The starting design was a nanobody set against a MerR family transcriptional regulator from Lactobacillales.

Starting nanobody: QVQLVESGGGSVQAGGSLRLSCAASGVTFGIFAMGWFRQAPGKQREFVAAILWFNGRTYYADSVKGRFTITRDNAKNTMYLQMDSLKPEDTAVYYCNAVNLLGSAEEFGYWGQGTQVTVSS

Target: MIIDIALLKKMSVSIGEAANITGVPIRKLRYWEDKHIIQSVDEGLNKTRKFDYYEIKKIILIKELLDEGYTLEKAAEKVAIRIKNLQEAFDKMEQSQKEEPSSD

Every structure and effect on binding described here was computed, and none was measured. Residues are numbered sequentially along each chain, without an antibody numbering scheme.

The nanobody sat on a mostly helical surface. Its Phe32 and Ala33 in CDR1, with Leu52 and Tyr59 in CDR2, gathered around the target's Met11. In CDR3, Val99, Leu101 and Phe108 lay against target Tyr53, while the loop's backbone hydrogen-bonded to Tyr53 and Lys57. Framework residues covered the target's N-terminus.

The first mutant, F54R, replaced a CDR2 ring that rested on target Val13, Glu17 and Ile21. Carrying it, the nanobody was predicted to bind worse than the starting design. No reliable pose emerged, so the loss of nonpolar packing was only a possible cause.

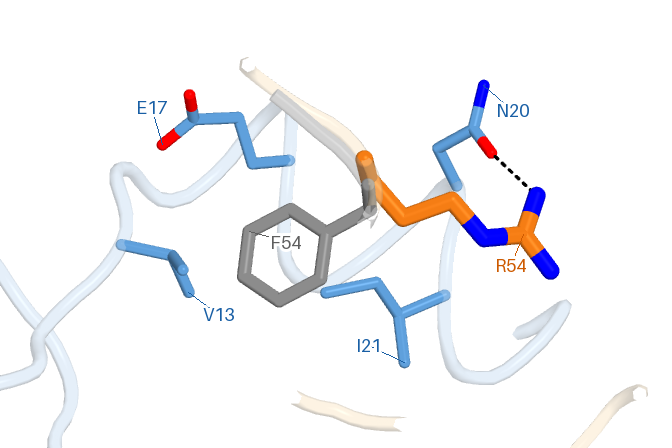
F54R near target Val13, Glu17, Asn20 and Ile21, with the old side chain gray, the new one orange and the target's residues blue. Only one of the repeated predictions is pictured each time, with dashes for its possible hydrogen bonds; a bond that most other predictions lack is treated as absent in the text.

L52R+V99R+F108Y changed the leucine on target Met11 and the valine and phenylalanine that shared target Leu8 and Tyr53. Built into the starting design, these substitutions loosened predicted binding. The mutant could not be placed with confidence. Burying arginines in greasy surroundings may have been costly, though no single substitution could be blamed.

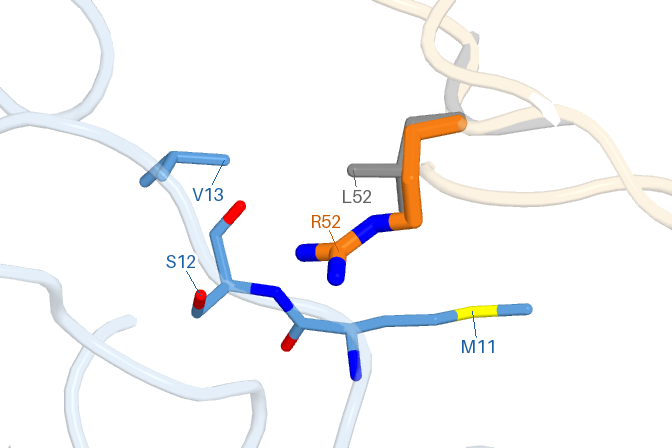
L52R, laid onto the earlier design's pose, beside target Met11, Ser12 and Val13.

N100S shortened a CDR3 residue whose backbone hydrogen-bonded to target Tyr53. According to the model, it likely enhanced binding, and it became the best design so far. Serine kept that bond, while the nanobody's Arg45 reached target Met1 and its Phe54 left target Glu17. These shifts did not clearly explain the gain.

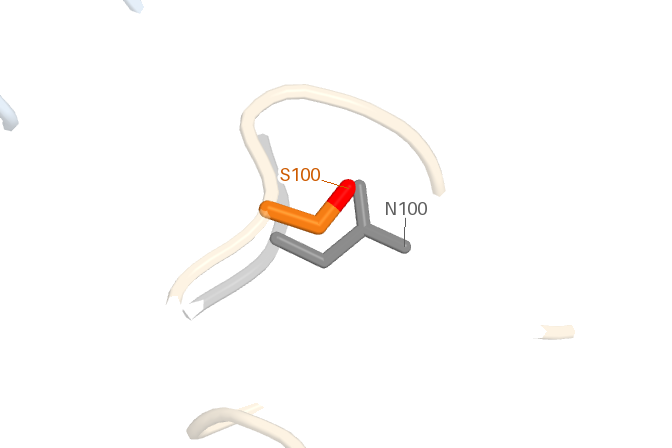
N100S, with no target residue close enough to be drawn.

N55V removed a CDR2 asparagine that touched and hydrogen-bonded to target Glu17. With valine there, modelled binding beat the best design so far, and the substitution was kept. Val55 still touched Glu17, while nearby Arg57 formed a salt bridge with that glutamate and a hydrogen bond to the backbone of target Ser12. The charge pairing may have more than repaid the lost bond. The nanobody's Phe54, meanwhile, slipped off target Ile21.

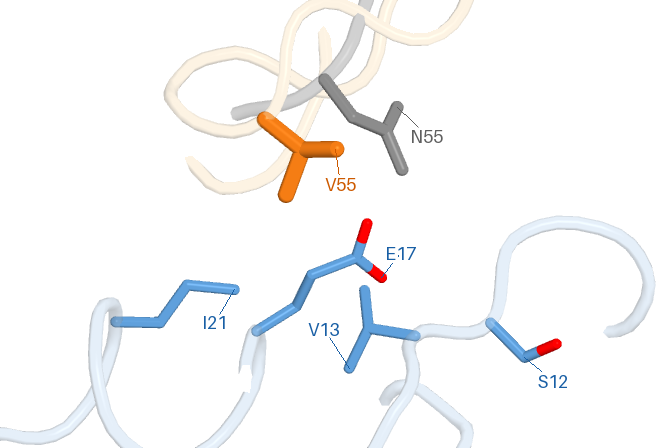
N55V beside target Ser12, Val13, Glu17 and Ile21.

F54R came up again, now replacing a phenylalanine with no steady partner. Added to the best design so far, it preserved computed binding and was not adopted. Arginine lay on target Ile21 and hydrogen-bonded to the backbone of Asn20. The same substitution had hurt earlier, perhaps because the ring then had contacts to lose.

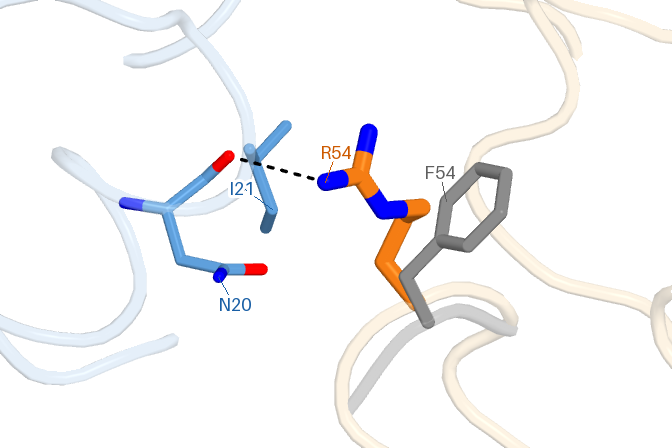
F54R beside target Asn20 and Ile21.

Y59P swapped out a CDR2 tyrosine lying against target Met11. The prediction was for greatly diminished binding, with no dependable pose. Proline lacks both the broad ring and a backbone NH, so it may have uncovered Met11 and distorted the nanobody's strand.

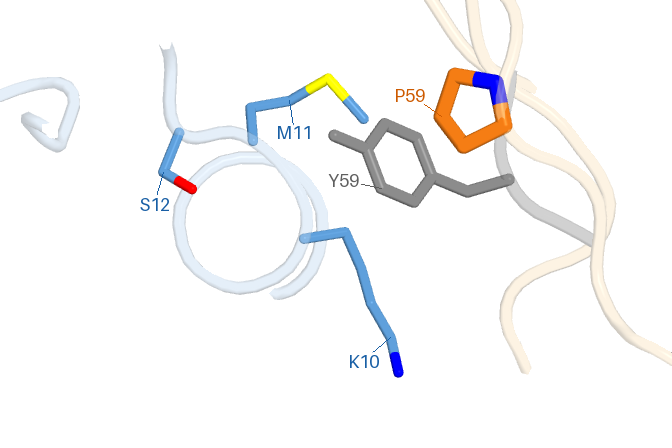
Y59P near target Lys10, Met11 and Ser12.

A105V enlarged a CDR3 alanine that touched target Phe90. The mutant was expected to bind like the best design so far, so alanine stayed. Valine met target Leu86 instead, apparently trading one nonpolar contact for a comparable one, and the nanobody's Arg45 lost target Met1.

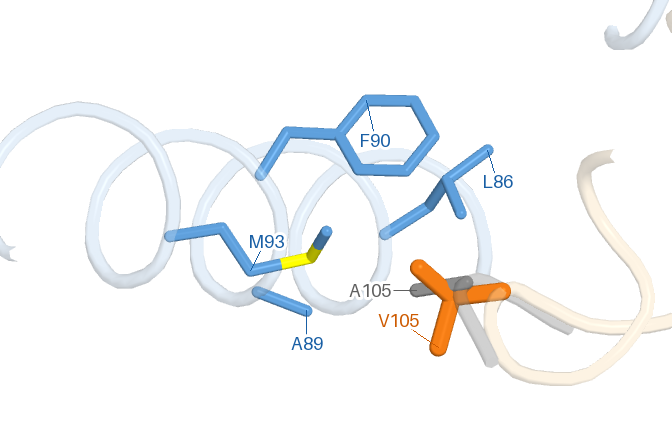
A105V facing target Leu86, Ala89, Phe90 and Met93.

L52W+Y59W+V99T altered the leucine and tyrosine on target Met11, plus the valine on target Ile3, Leu8 and Tyr53. Engineered into the best design so far, the combination sharply weakened predicted binding and left the pose uncertain. The tryptophans may have crowded Met11, though the more polar threonine could also have contributed.

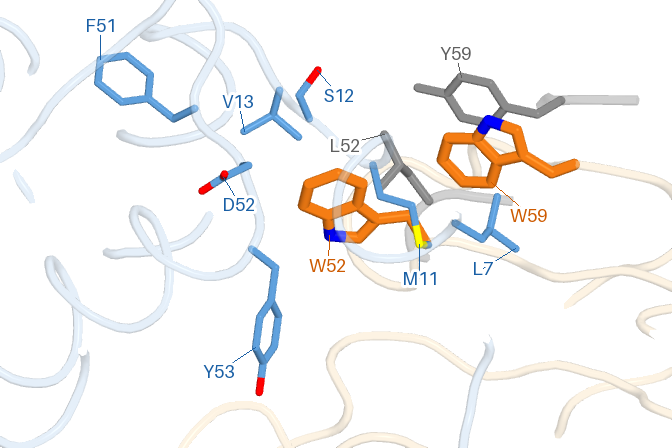
L52W+Y59W with nearby target residues including Leu7, Met11, Val13 and Tyr53.

L101I reshaped a CDR3 side chain nestled against target Tyr53, Ile56 and Ile60, at a position whose backbone bonded to Lys57. From what the model said, it likely had no effect on binding, and leucine was retained. Isoleucine held those contacts and also leaned on Lys57, suggesting that either branched hydrophobe suited this patch.

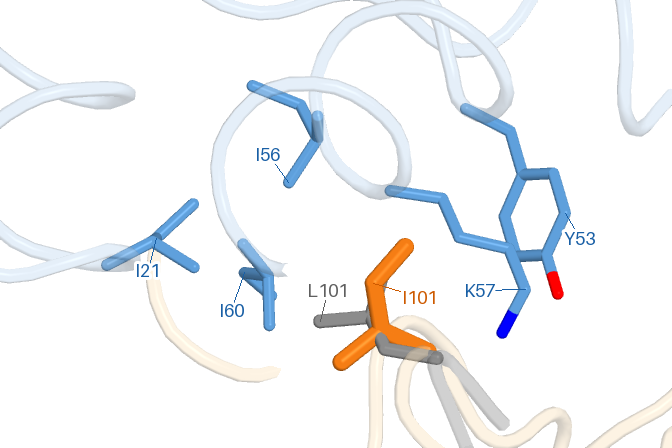
L101I among target Ile21, Tyr53, Ile56, Lys57 and Ile60.

A105Y put a large ring in place of the alanine on target Phe90. Carrying it, the nanobody matched the best design so far in predicted binding, and alanine again stayed. Tyrosine lay against target Leu86 and Ala89. As with valine, this position seemed to accept bulk without rewarding it.

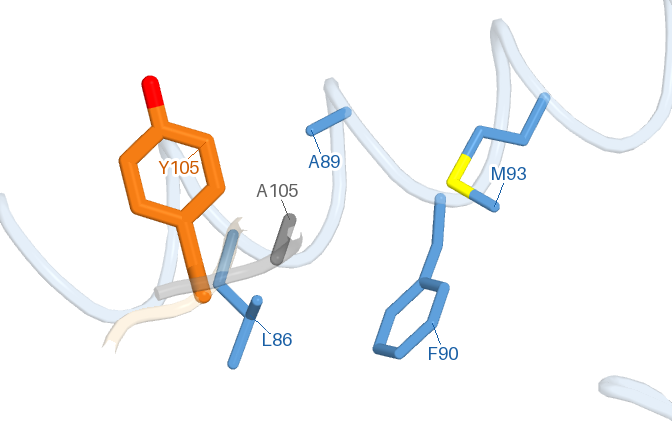
A105Y facing target Leu86, Ala89, Phe90 and Met93.

L52I moved the branch point of the CDR2 leucine touching target Met11. In the best design so far, it left modelled binding about the same and was not carried forward. Isoleucine kept Met11 and added target Val13. Its similar size and greasiness probably let it do the same job.

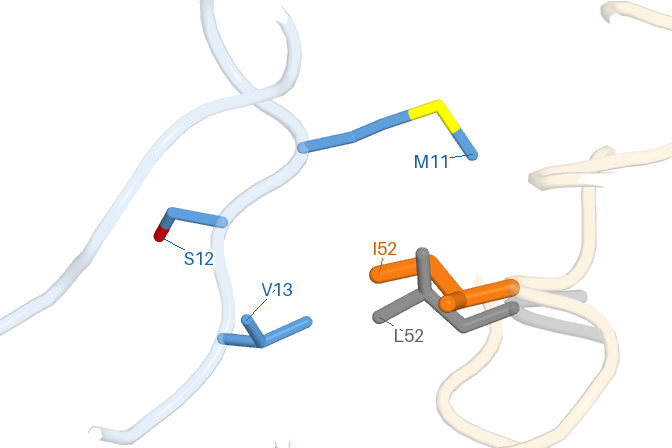
L52I beside target Met11, Ser12 and Val13.

A33S added a hydroxyl to the CDR1 alanine against target Met11. The model indicated that it likely improved binding, and it joined N100S and N55V. Serine still touched Met11, and the nanobody's Tyr59 gained target Lys10, while its Val99 lost target Ile3 and Leu8. No new hydrogen bond to the target appeared, so the cause remained unclear.

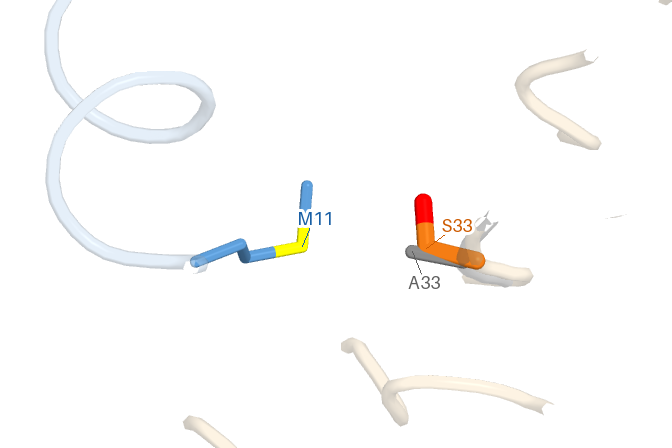
A33S next to target Met11.

A50M+Y59W+F108K replaced an alanine that only grazed target Leu7 and Met11, the tyrosine on Lys10 and Met11, and the phenylalanine among Ile3, Leu8, Tyr53 and Phe90. This mutant was predicted to bind far worse than the best design so far, and no trustworthy pose was found. A lysine charge in that hydrophobic cluster was one plausible cause, and crowding around Met11 another.

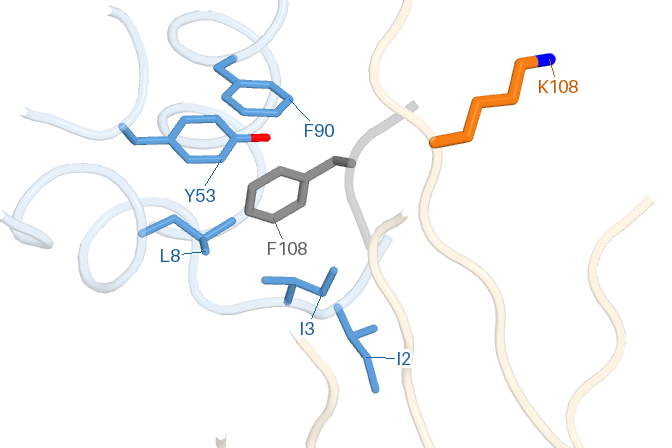
F108K among target Ile2, Ile3, Leu8, Tyr53 and Phe90.

F54I+V99I+G109S changed the valine on target Tyr53, along with a phenylalanine and a glycine that made no lasting contact. Together, the substitutions tightened computed binding, and all three entered the best design so far. The nanobody's Ile54 and Val55 now both met target Ile21, Ile99 stayed on Tyr53, and Ser109 found no steady partner. Better nonpolar cover of Ile21 may have helped, but the credit could not be divided.

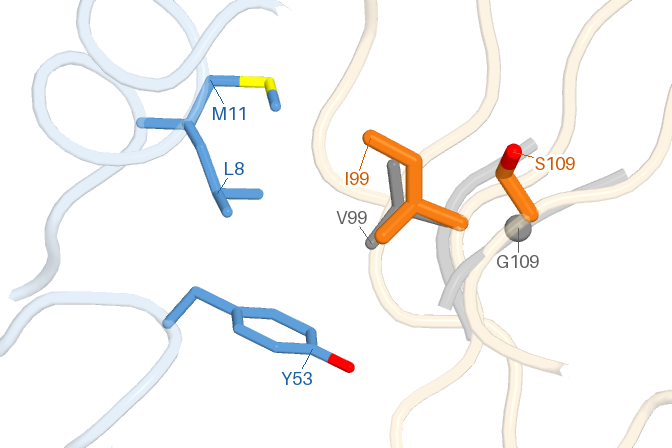
V99I+G109S with target Leu8, Met11 and Tyr53.

L52Y brought an aromatic ring to the leucine's place on target Met11. By the model's account, it likely weakened binding by a large margin. Yet tyrosine touched target Met11, Ser12 and Val13 and hydrogen-bonded to the Ser12 backbone. Elsewhere, framework contacts grew while the nanobody's Tyr59, Leu101 and Phe108 lost packing against target Lys10, Lys57 and Ile3, respectively. The larger ring may have won its local contacts by shifting the whole nanobody.

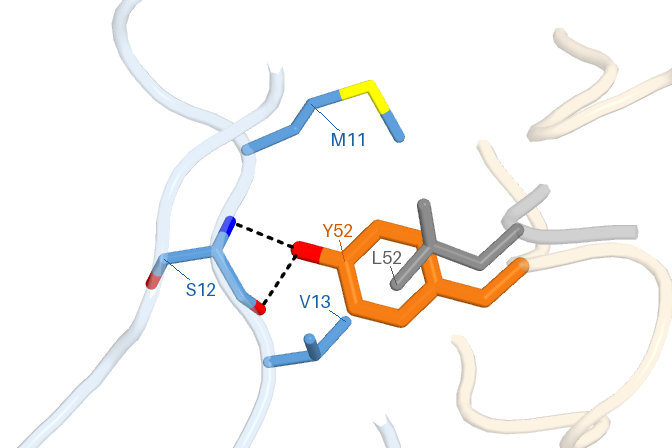
L52Y beside target Met11, Ser12 and Val13.

F32M+R57K+F108I replaced the CDR1 ring on target Met11 and Tyr53, the arginine bonded to Ser12 and Glu17, and the CDR3 ring among Ile3, Leu8, Tyr53 and Phe90. With these substitutions, expected binding fell below the best design so far. Methionine left Met11 and picked up target Ile56, lysine kept the Ser12 bond but lost the salt bridge, and isoleucine no longer reached Ile3 or Leu8. Any of these losses could have mattered.

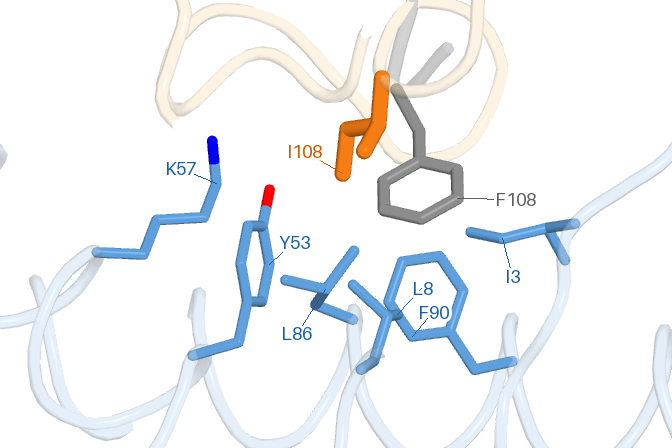
F108I with nearby target residues including Ile3, Leu8, Tyr53 and Phe90.

Y59W, now on its own, enlarged the ring resting on target Lys10 and Met11. Introduced into the best design so far, it loosened predicted binding. Tryptophan kept Met11 but lost Lys10, and the nanobody's Leu101 stopped packing against target Lys57. Taken with the proline result, this suggested that tyrosine's particular shape suited the site.

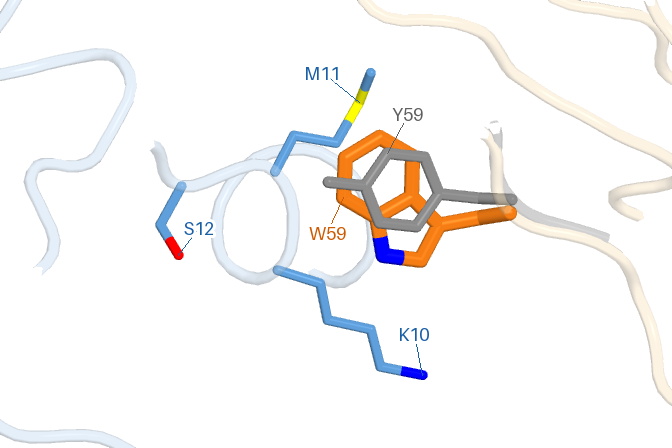
Y59W near target Lys10, Met11 and Ser12.

F32Y+S33Y+S100R altered the phenylalanine on target Met11 and Tyr53, the serine on Met11, and the serine whose backbone bonded to Tyr53. The model pointed to much weaker binding than for the best design so far. The nanobody's Tyr33 spread over target Leu7, Leu8 and Met11, its Tyr32 lost Met11, and its Arg100 merely brushed Tyr53, without the hydrogen bond. The combined bulk may have unseated the loops.

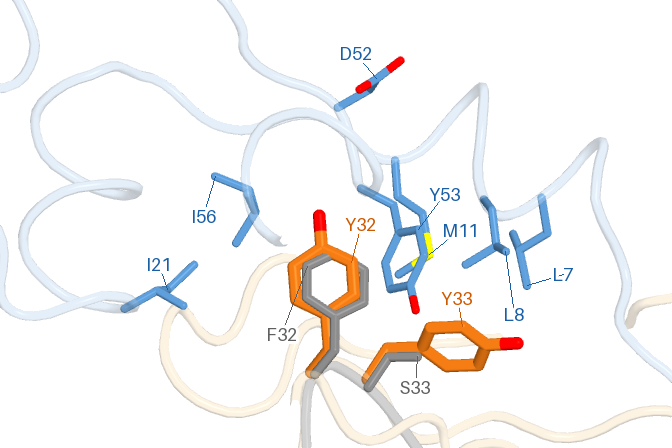
F32Y+S33Y with nearby target residues including Leu7, Leu8, Met11 and Tyr53.

The best design overall carried A33S+F54I+N55V+V99I+N100S+G109S. It was predicted to bind far better than the starting nanobody, with a confidently modelled interface.

Final nanobody: QVQLVESGGGSVQAGGSLRLSCAASGVTFGIFSMGWFRQAPGKQREFVAAILWIVGRTYYADSVKGRFTITRDNAKNTMYLQMDSLKPEDTAVYYCNAISLLGSAEEFSYWGQGTQVTVSS

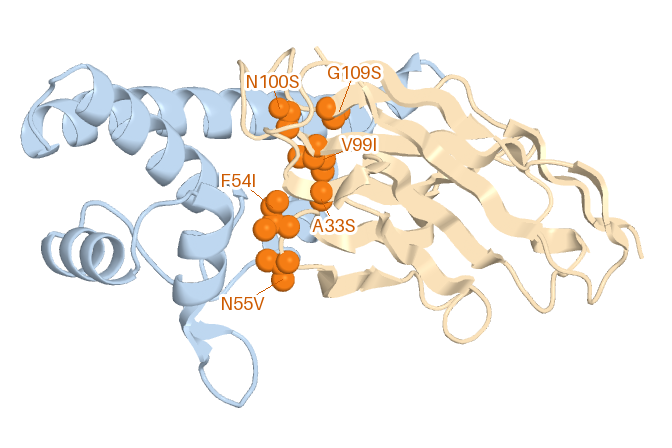
The whole final complex, with the target pale blue, the nanobody pale orange and the side chains that differ from the start as orange spheres.

The predictions favored a binder that fitted closely around the target's Met11 and Tyr53. Around Met11, that meant phenylalanine at binder position 32, a small serine at 33, leucine or isoleucine at 52, and tyrosine at 59. Around Tyr53, it meant branched hydrophobes at 99 and 101, serine at 100 and phenylalanine at 108, with the CDR3 backbone hydrogen-bonding to target Tyr53 and Lys57. Near target Glu17 and Ile21, the favored design placed compact nonpolar residues at 54 and 55 and a salt-bridging arginine at 57. Binder position 105 tolerated larger side chains without benefit.

The predictions argued against tyrosine at 52 and against proline or tryptophan at 59. They also disfavored combinations that put bulk at 33 or charge at 52, 99 or 108, although those substitutions were never tested alone. Around Met11 especially, a side chain of the right size appeared to matter more than one that touched more of the target.